User: Which surface of this toxin from Cyanophyceae (cyanobacteria) does the minibinder cover? The target sequence may be just one domain of the protein.

Target: MQGYWLSEQAELDYREILAFTLEQWGVDQFNQYADLLENTFDRLVEMPALGSRRDDIKPGFYRYRVGQHYIFYRIAEETVQIARILHIRRNATATFFEGLRF

Starting binder: DEEQIKALIRMFVESAKKGNFDEKMYDRFVRFLASLGIREAISVLEQEIEEAKDEEARKILEKMLRKMRELLREEERRQ

In silico complex, binder last:
Amino acid sequence: MQGYWLSEQAELDYREILAFTLEQWGVDQFNQYADLLENTFDRLVEMPALGSRRDDIKPGFYRYRVGQHYIFYRIAEETVQIARILHIRRNATATFFEGLRF
Amino acid sequence: DEEQIKALIRMFVESAKKGNFDEKMYDRFVRFLASLGIREAISVLEQEIEEAKDEEARKILEKMLRKMRELLREEERRQ
Repeated sequence: MQGYWLSEQAELDYREILAFTLEQWGVDQFNQYADLLENTFDRLVEMPALGSRRDDIKPGFYRYRVGQHYIFYRIAEETVQIARILHIRRNATATFFEGLRF
Repeated sequence: DEEQIKALIRMFVESAKKGNFDEKMYDRFVRFLASLGIREAISVLEQEIEEAKDEEARKILEKMLRKMRELLREEERRQ
């Protein structure tokens, strides 16, 4: 696996998560949660099969839990493509993954 | 906006004064600020440096500004 890429939507998801964490919990939690997310991206690159298949949402997609969020990703072009990062309480449906841009 | 960026910078400075933040923490926060508006972030950093009363705070701000300017040069080079 040659690495990971965040979709445009996942970049925004990531920013919103970090902004919320910073505002609610401060700089230490901001750094800790960012480390957790980024380390998890690296781990999915090393072991892409760690996630659960979620073809019911979109064919070829996987879901992996990290903290209070799910990482939704697919494997394409020898990369882990991070499609969305959504809070575990969100009811993710197929429409959340329409128009993804990598 | 500049008010939000100013508040975030001040929050980081206070935390950095209490902790020994490494380069990764500086780079991450600087990239986060840049995503909100890199030119606005530079402007606010310049203002905060000018107004700083505390030498430790000034050093932190100057480090952030240096890293932010490096990011801006990288962005302009890629266009």

Advisor: It covers a helical face where the target's L18, A19, L22, V27 and F30 form a hydrophobic patch, bordered by R15 and by the polar D28, N31, D35 and E38. The binder meets it mainly with its first two helices. All structures and outcomes here are model predictions, so experiments could show different binding effects.

User: What does M25Y do in the binder's second helix?

Advisor: It comes out ahead of the starting design in the prediction. M25 rests against the target's N31. Tyrosine keeps that contact and adds a hydrogen bond to the target's D35, which plausibly outweighs the binder's F12 easing away from V27. This variant becomes the baseline, the best design so far, on which further replacements are made.

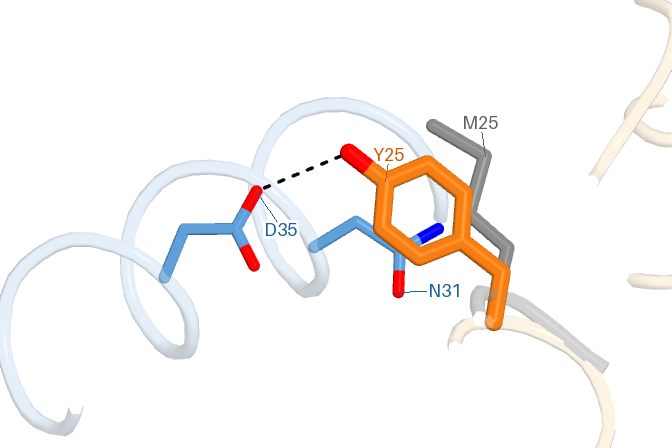
M25Y near the target's N31 and D35, with the old side chain in gray, the new one in orange and target residues in blue. Throughout, dashed lines are the polar contacts of just the one model drawn; a bond that most other predictions lack is treated as absent in the text.

User: What about F12L/F32V?

Advisor: The predicted effect is strongly negative. The binder's position 12 only grazes the target's V27 either way. At 32, valine reaches the target's L18 but gives up L22, probably covering the patch less fully than the ring. The binder's Y25 and R28 lose hydrogen bonds to D35 and the N31 backbone, respectively. New polar contacts form elsewhere, but the binder's R31 also approaches the like-charged target R15. Neither replacement can be blamed separately.

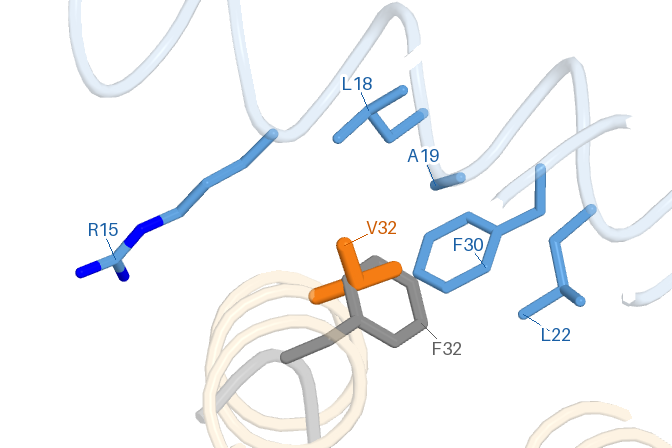
F32V beside the target's R15, L18, A19, L22 and F30.

User: And L36F, further along the second helix?

Advisor: The prediction is essentially level with the baseline. Neither side chain makes lasting contact with the target in this variant, so L36 stays.

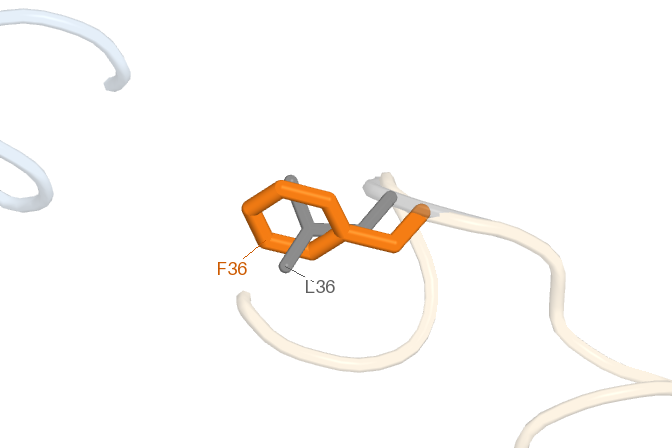
L36F, with no target residue close enough to draw.

User: How does F12M/F29R fare?

Advisor: It comes out far behind in the prediction. The binder adopts a different pose, and M12 loses even the light touch on the target's V27. The binder's F29 lies against L22 and F30, whereas arginine contacts F30 and A34, hydrogen-bonds to N31 and forms a salt bridge with D35. A charge may be ill suited to the hydrophobic patch and favor a shift toward its polar edge, though both replacements could contribute.

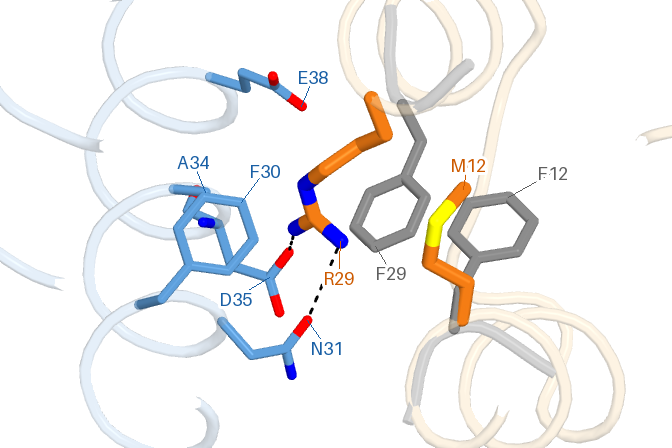
F29R and F12M, with the old binder laid onto the new pose, near the target's F30, N31, A34, D35 and E38.

User: What happens with F29L/F32M?

Advisor: This pair has a large negative predicted effect. The binder's L29 keeps the target's L22 but loses F30, while M32 trades L22 for L18. The binder's F12 settles against V27, but its S35 leaves R15. Both new side chains are hydrophobic, which suggests that shape matters here as well as greasiness.

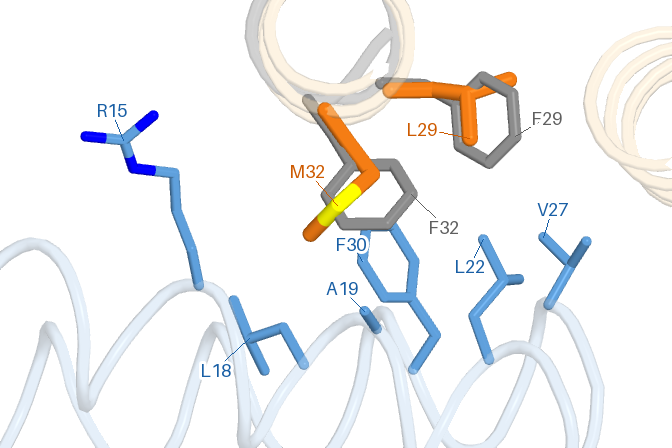
F32M and F29L among the target's R15, L18, A19, L22, V27 and F30.

User: What does S15V/R28H/S35Y give?

Advisor: The variant falls far behind in the prediction, and its placement on the target is too uncertain to read new contacts. In the baseline, the binder's S15 meets V27 and its S35 meets R15. Its R28 lies along F30 and A34, hydrogen-bonds to N31 and forms salt bridges with D35 and E38. A shorter, mostly neutral histidine is unlikely to reproduce that network, but enlarging either serine could also hurt. The baseline still carries only M25Y.

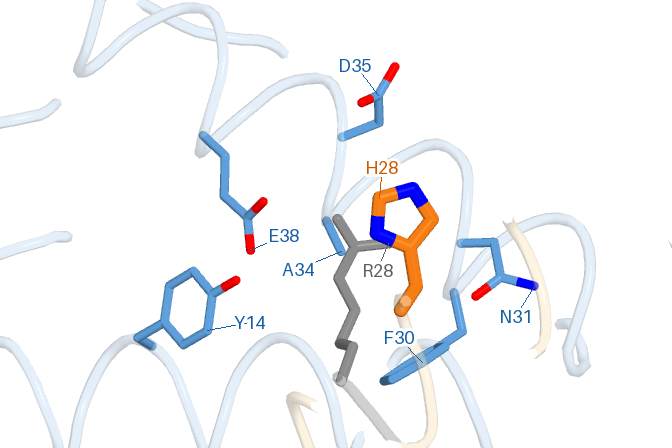
R28H with the target's Y14, F30, N31, A34, D35 and E38.

User: How about F21Y/F29V?

Advisor: The predicted effect is positive. In the loop between the binder's first two helices, position 21 exchanges contact with the target's V27 for a hydrogen bond to D28, suiting tyrosine's hydroxyl. V29 only brushes F30, but the binder's F12 now nestles against L22, V27 and F30, perhaps using room the old ring vacates. The binder's L8 loses L22, and Y25 loses its bond to D35. The credit belongs to the pair, and both enter the baseline.

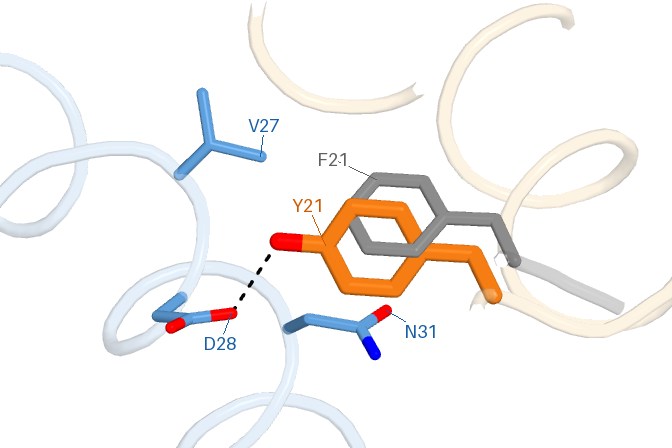
F21Y near the target's V27, D28 and N31.

User: What is the result of Q4F/S15A/L36F?

Advisor: Together they come out ahead in the prediction. The binder's position 4 stays clear of the target, and A15 keeps serine's contact with V27, a natural partner for a methyl group. F36 now lies against the target's R15, as does the binder's F32, and S35 gains a backbone hydrogen bond with that arginine. Aromatic rings pair well with arginine, but L36F alone is neutral on the earlier baseline, so it cannot take sole credit. All three are carried forward.

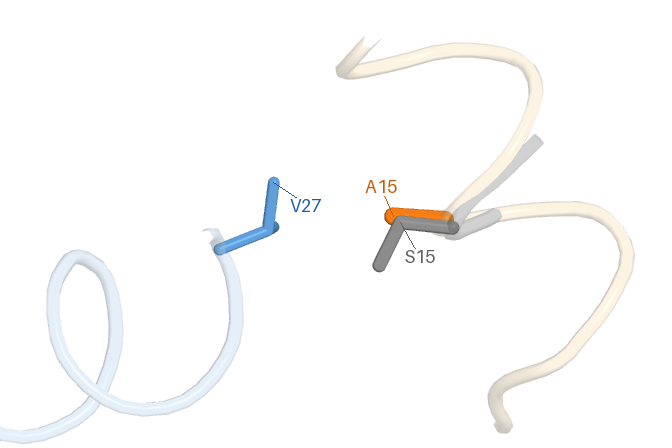
S15A next to the target's V27.

User: What does F12W do in the first helix?

Advisor: Its predicted effect is negative. The binder's F12 contacts the target's L22, V27 and F30, while tryptophan retains only V27. The binder's M11 and Y25 also lose V27, although L8 regains L22 and Y25 its bond to D35. The larger ring probably fits this space poorly.

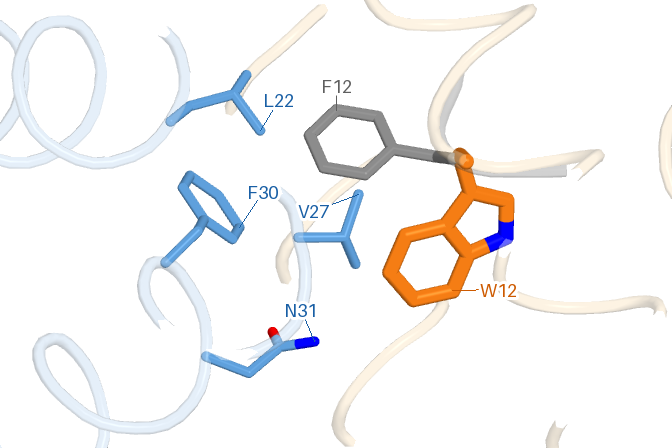
F12W beside the target's L22, V27, F30 and N31.

User: And F12Y/K24H?

Advisor: In the prediction, this one comes out behind. The binder's Y12 keeps V27 but loses L22 and F30, perhaps because a hydroxyl is awkward in that hydrophobic space. At the polar edge, the binder's K24 only skims the target's D35 and N39, whereas histidine hydrogen-bonds to E38. The binder's Y25 again trades V27 for a bond to D35, while L8 and Y21 pick up L22 and V27, respectively.

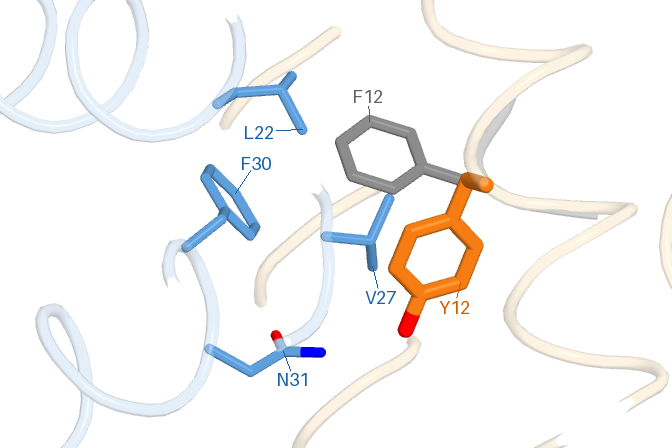
F12Y beside the target's L22, V27, F30 and N31.

User: How does Y21M/K59Q compare?

Advisor: The effect is predicted to be negative. Methionine cannot make Y21's hydrogen bond to the target's D28 and only grazes N31, while the binder's Y25 slips off V27. Position 59, in the binder's fourth helix, has no persistent target contact before or after, making the loop replacement the likelier cause.

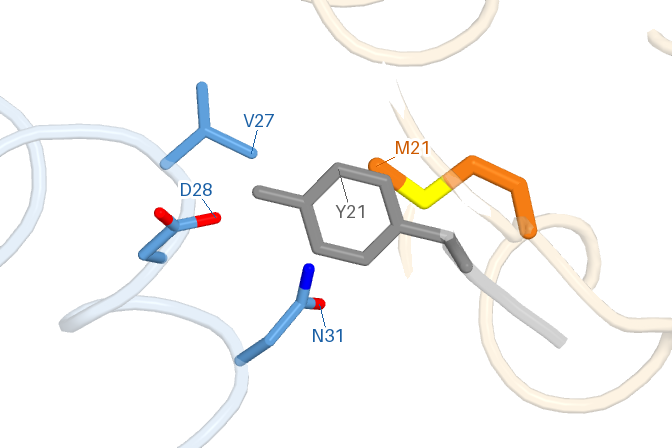
Y21M near the target's V27, D28 and N31.

User: What about F12W/K18A?

Advisor: It lands behind the baseline in the prediction. The binder's position 18 stays away from the target, and W12 again loses L22 and F30. The binder's Y21 gains V27, while Y25 leaves it and bonds to D35. This resembles F12W alone, with no sign that K18A compensates.

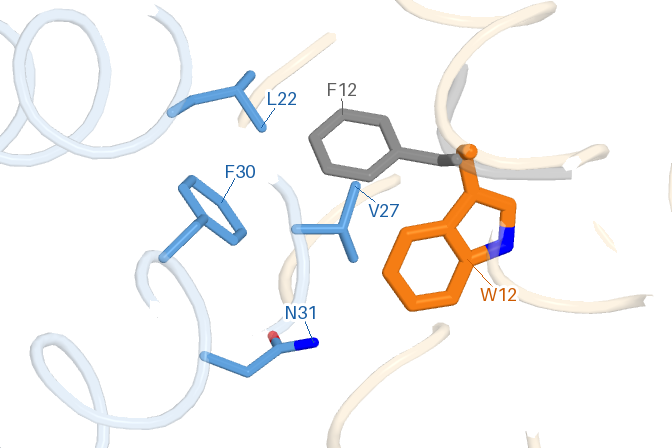
F12W, from the variant with K18A, beside the target's L22, V27, F30 and N31.

User: What happens with Y25Q?

Advisor: Here the predicted effect is negative. The binder's Y25 lies across the target's V27 and N31, whereas glutamine makes only faint contact with N31. The binder's Y21 also switches its hydrogen bond from D28 to N31. The broad ring seems both to cover the patch's edge and to help position its neighbor.

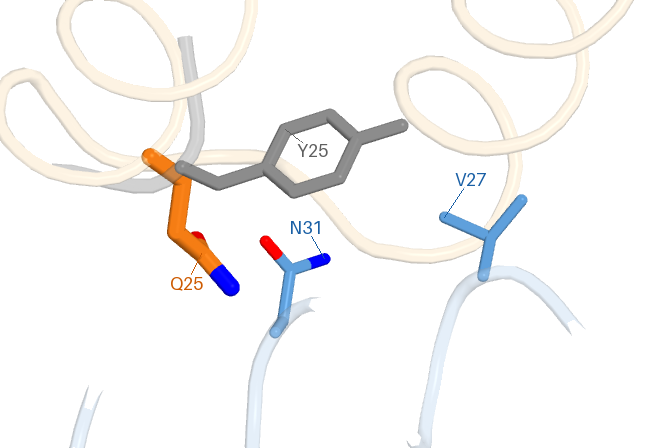
Y25Q near the target's V27 and N31.

User: And N20P, in the binder's loop?

Advisor: It makes no appreciable difference in the prediction. Neither residue holds a contact with the target, and the loop appears to tolerate proline's rigidity. The baseline keeps N20.

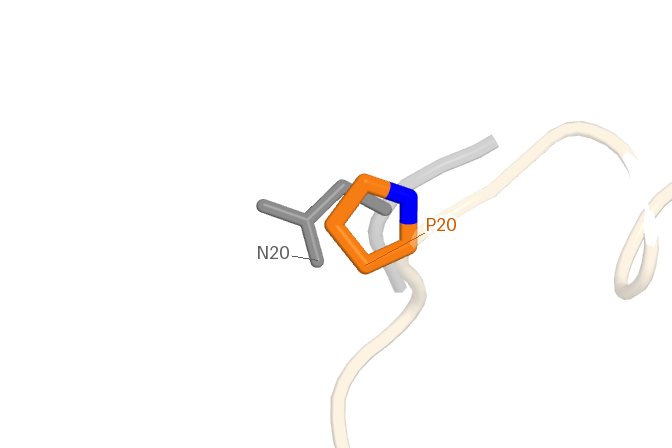
N20P, with no target residue near enough to show.

User: What does F12W/Y21M/Y25Q do?

Advisor: The combination comes out behind in the prediction. The binder's W12 loses L22 and F30, M21 exchanges the D28 bond for glancing contacts with V27 and N31, and Q25 holds N31 but not V27. The binder's L8 regains L22, apparently too little to offset losses that echo the earlier variants.

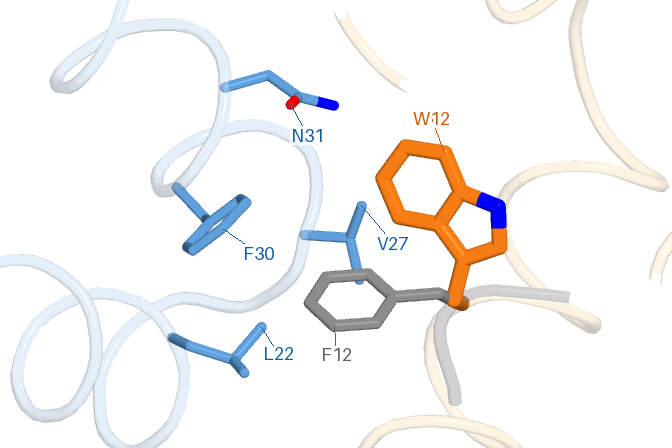
F12W, from the variant with Y21M and Y25Q, beside the target's L22, V27, F30 and N31.

User: How does K24H fare alone?

Advisor: Its predicted effect is about neutral. Histidine replaces lysine's fleeting contacts with the target's D35 and N39 by a hydrogen bond to E38, without evident benefit, so K24 stays. This points to F12Y as the main liability in F12Y/K24H.

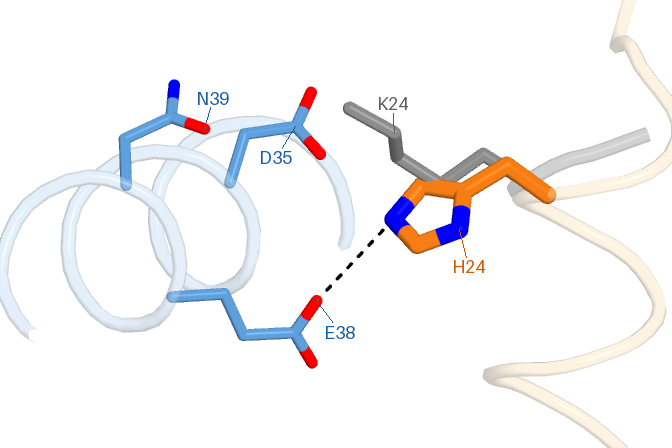
K24H near the target's D35, E38 and N39.

User: Which design is best overall?

Advisor: The baseline carrying Q4F/S15A/F21Y/M25Y/F29V/L36F comes out far ahead of the start in the prediction, with a confidently modelled interface.

Final binder: DEEFIKALIRMFVEAAKKGNYDEKYYDRVVRFLASFGIREAISVLEQEIEEAKDEEARKILEKMLRKMRELLREEERRQ

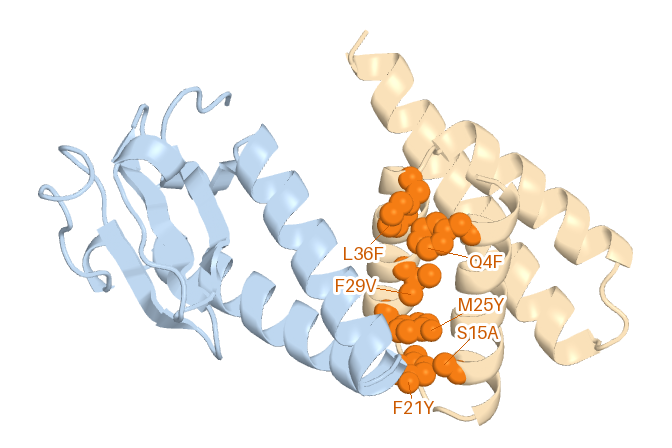
The final complex, with the target in pale blue, the binder in pale orange and side chains that differ from the start as orange spheres.

User: So what does this target want from a binder?

Advisor: The predictions favor phenylalanines at binder positions 12 and 32 over the hydrophobic patch. F12 covers the target's L22, V27 and F30, and F32 spans R15, L18, A19, L22 and F30. The binder's M11 and small A15 add cover around V27, and valine at 29, introduced with Y21, seems to leave room for F12.

Around the rim, they favor tyrosine at 21 to bond with the target's D28, tyrosine at 25 across V27 and N31, and arginine at 28 to engage N31, D35 and E38. The binder's S35 and F36 flank the target's R15. The case for F32, R28 and S35 rests on contacts and combined replacements only.

The predictions argue against tryptophan or tyrosine at 12 and glutamine at 25 and, less directly, against methionine at 21, arginine at 29 and giving up the ring at 32. An extra hydrogen bond at the rim is no reliable gain, especially when it comes with poorer coverage of the hydrophobic patch.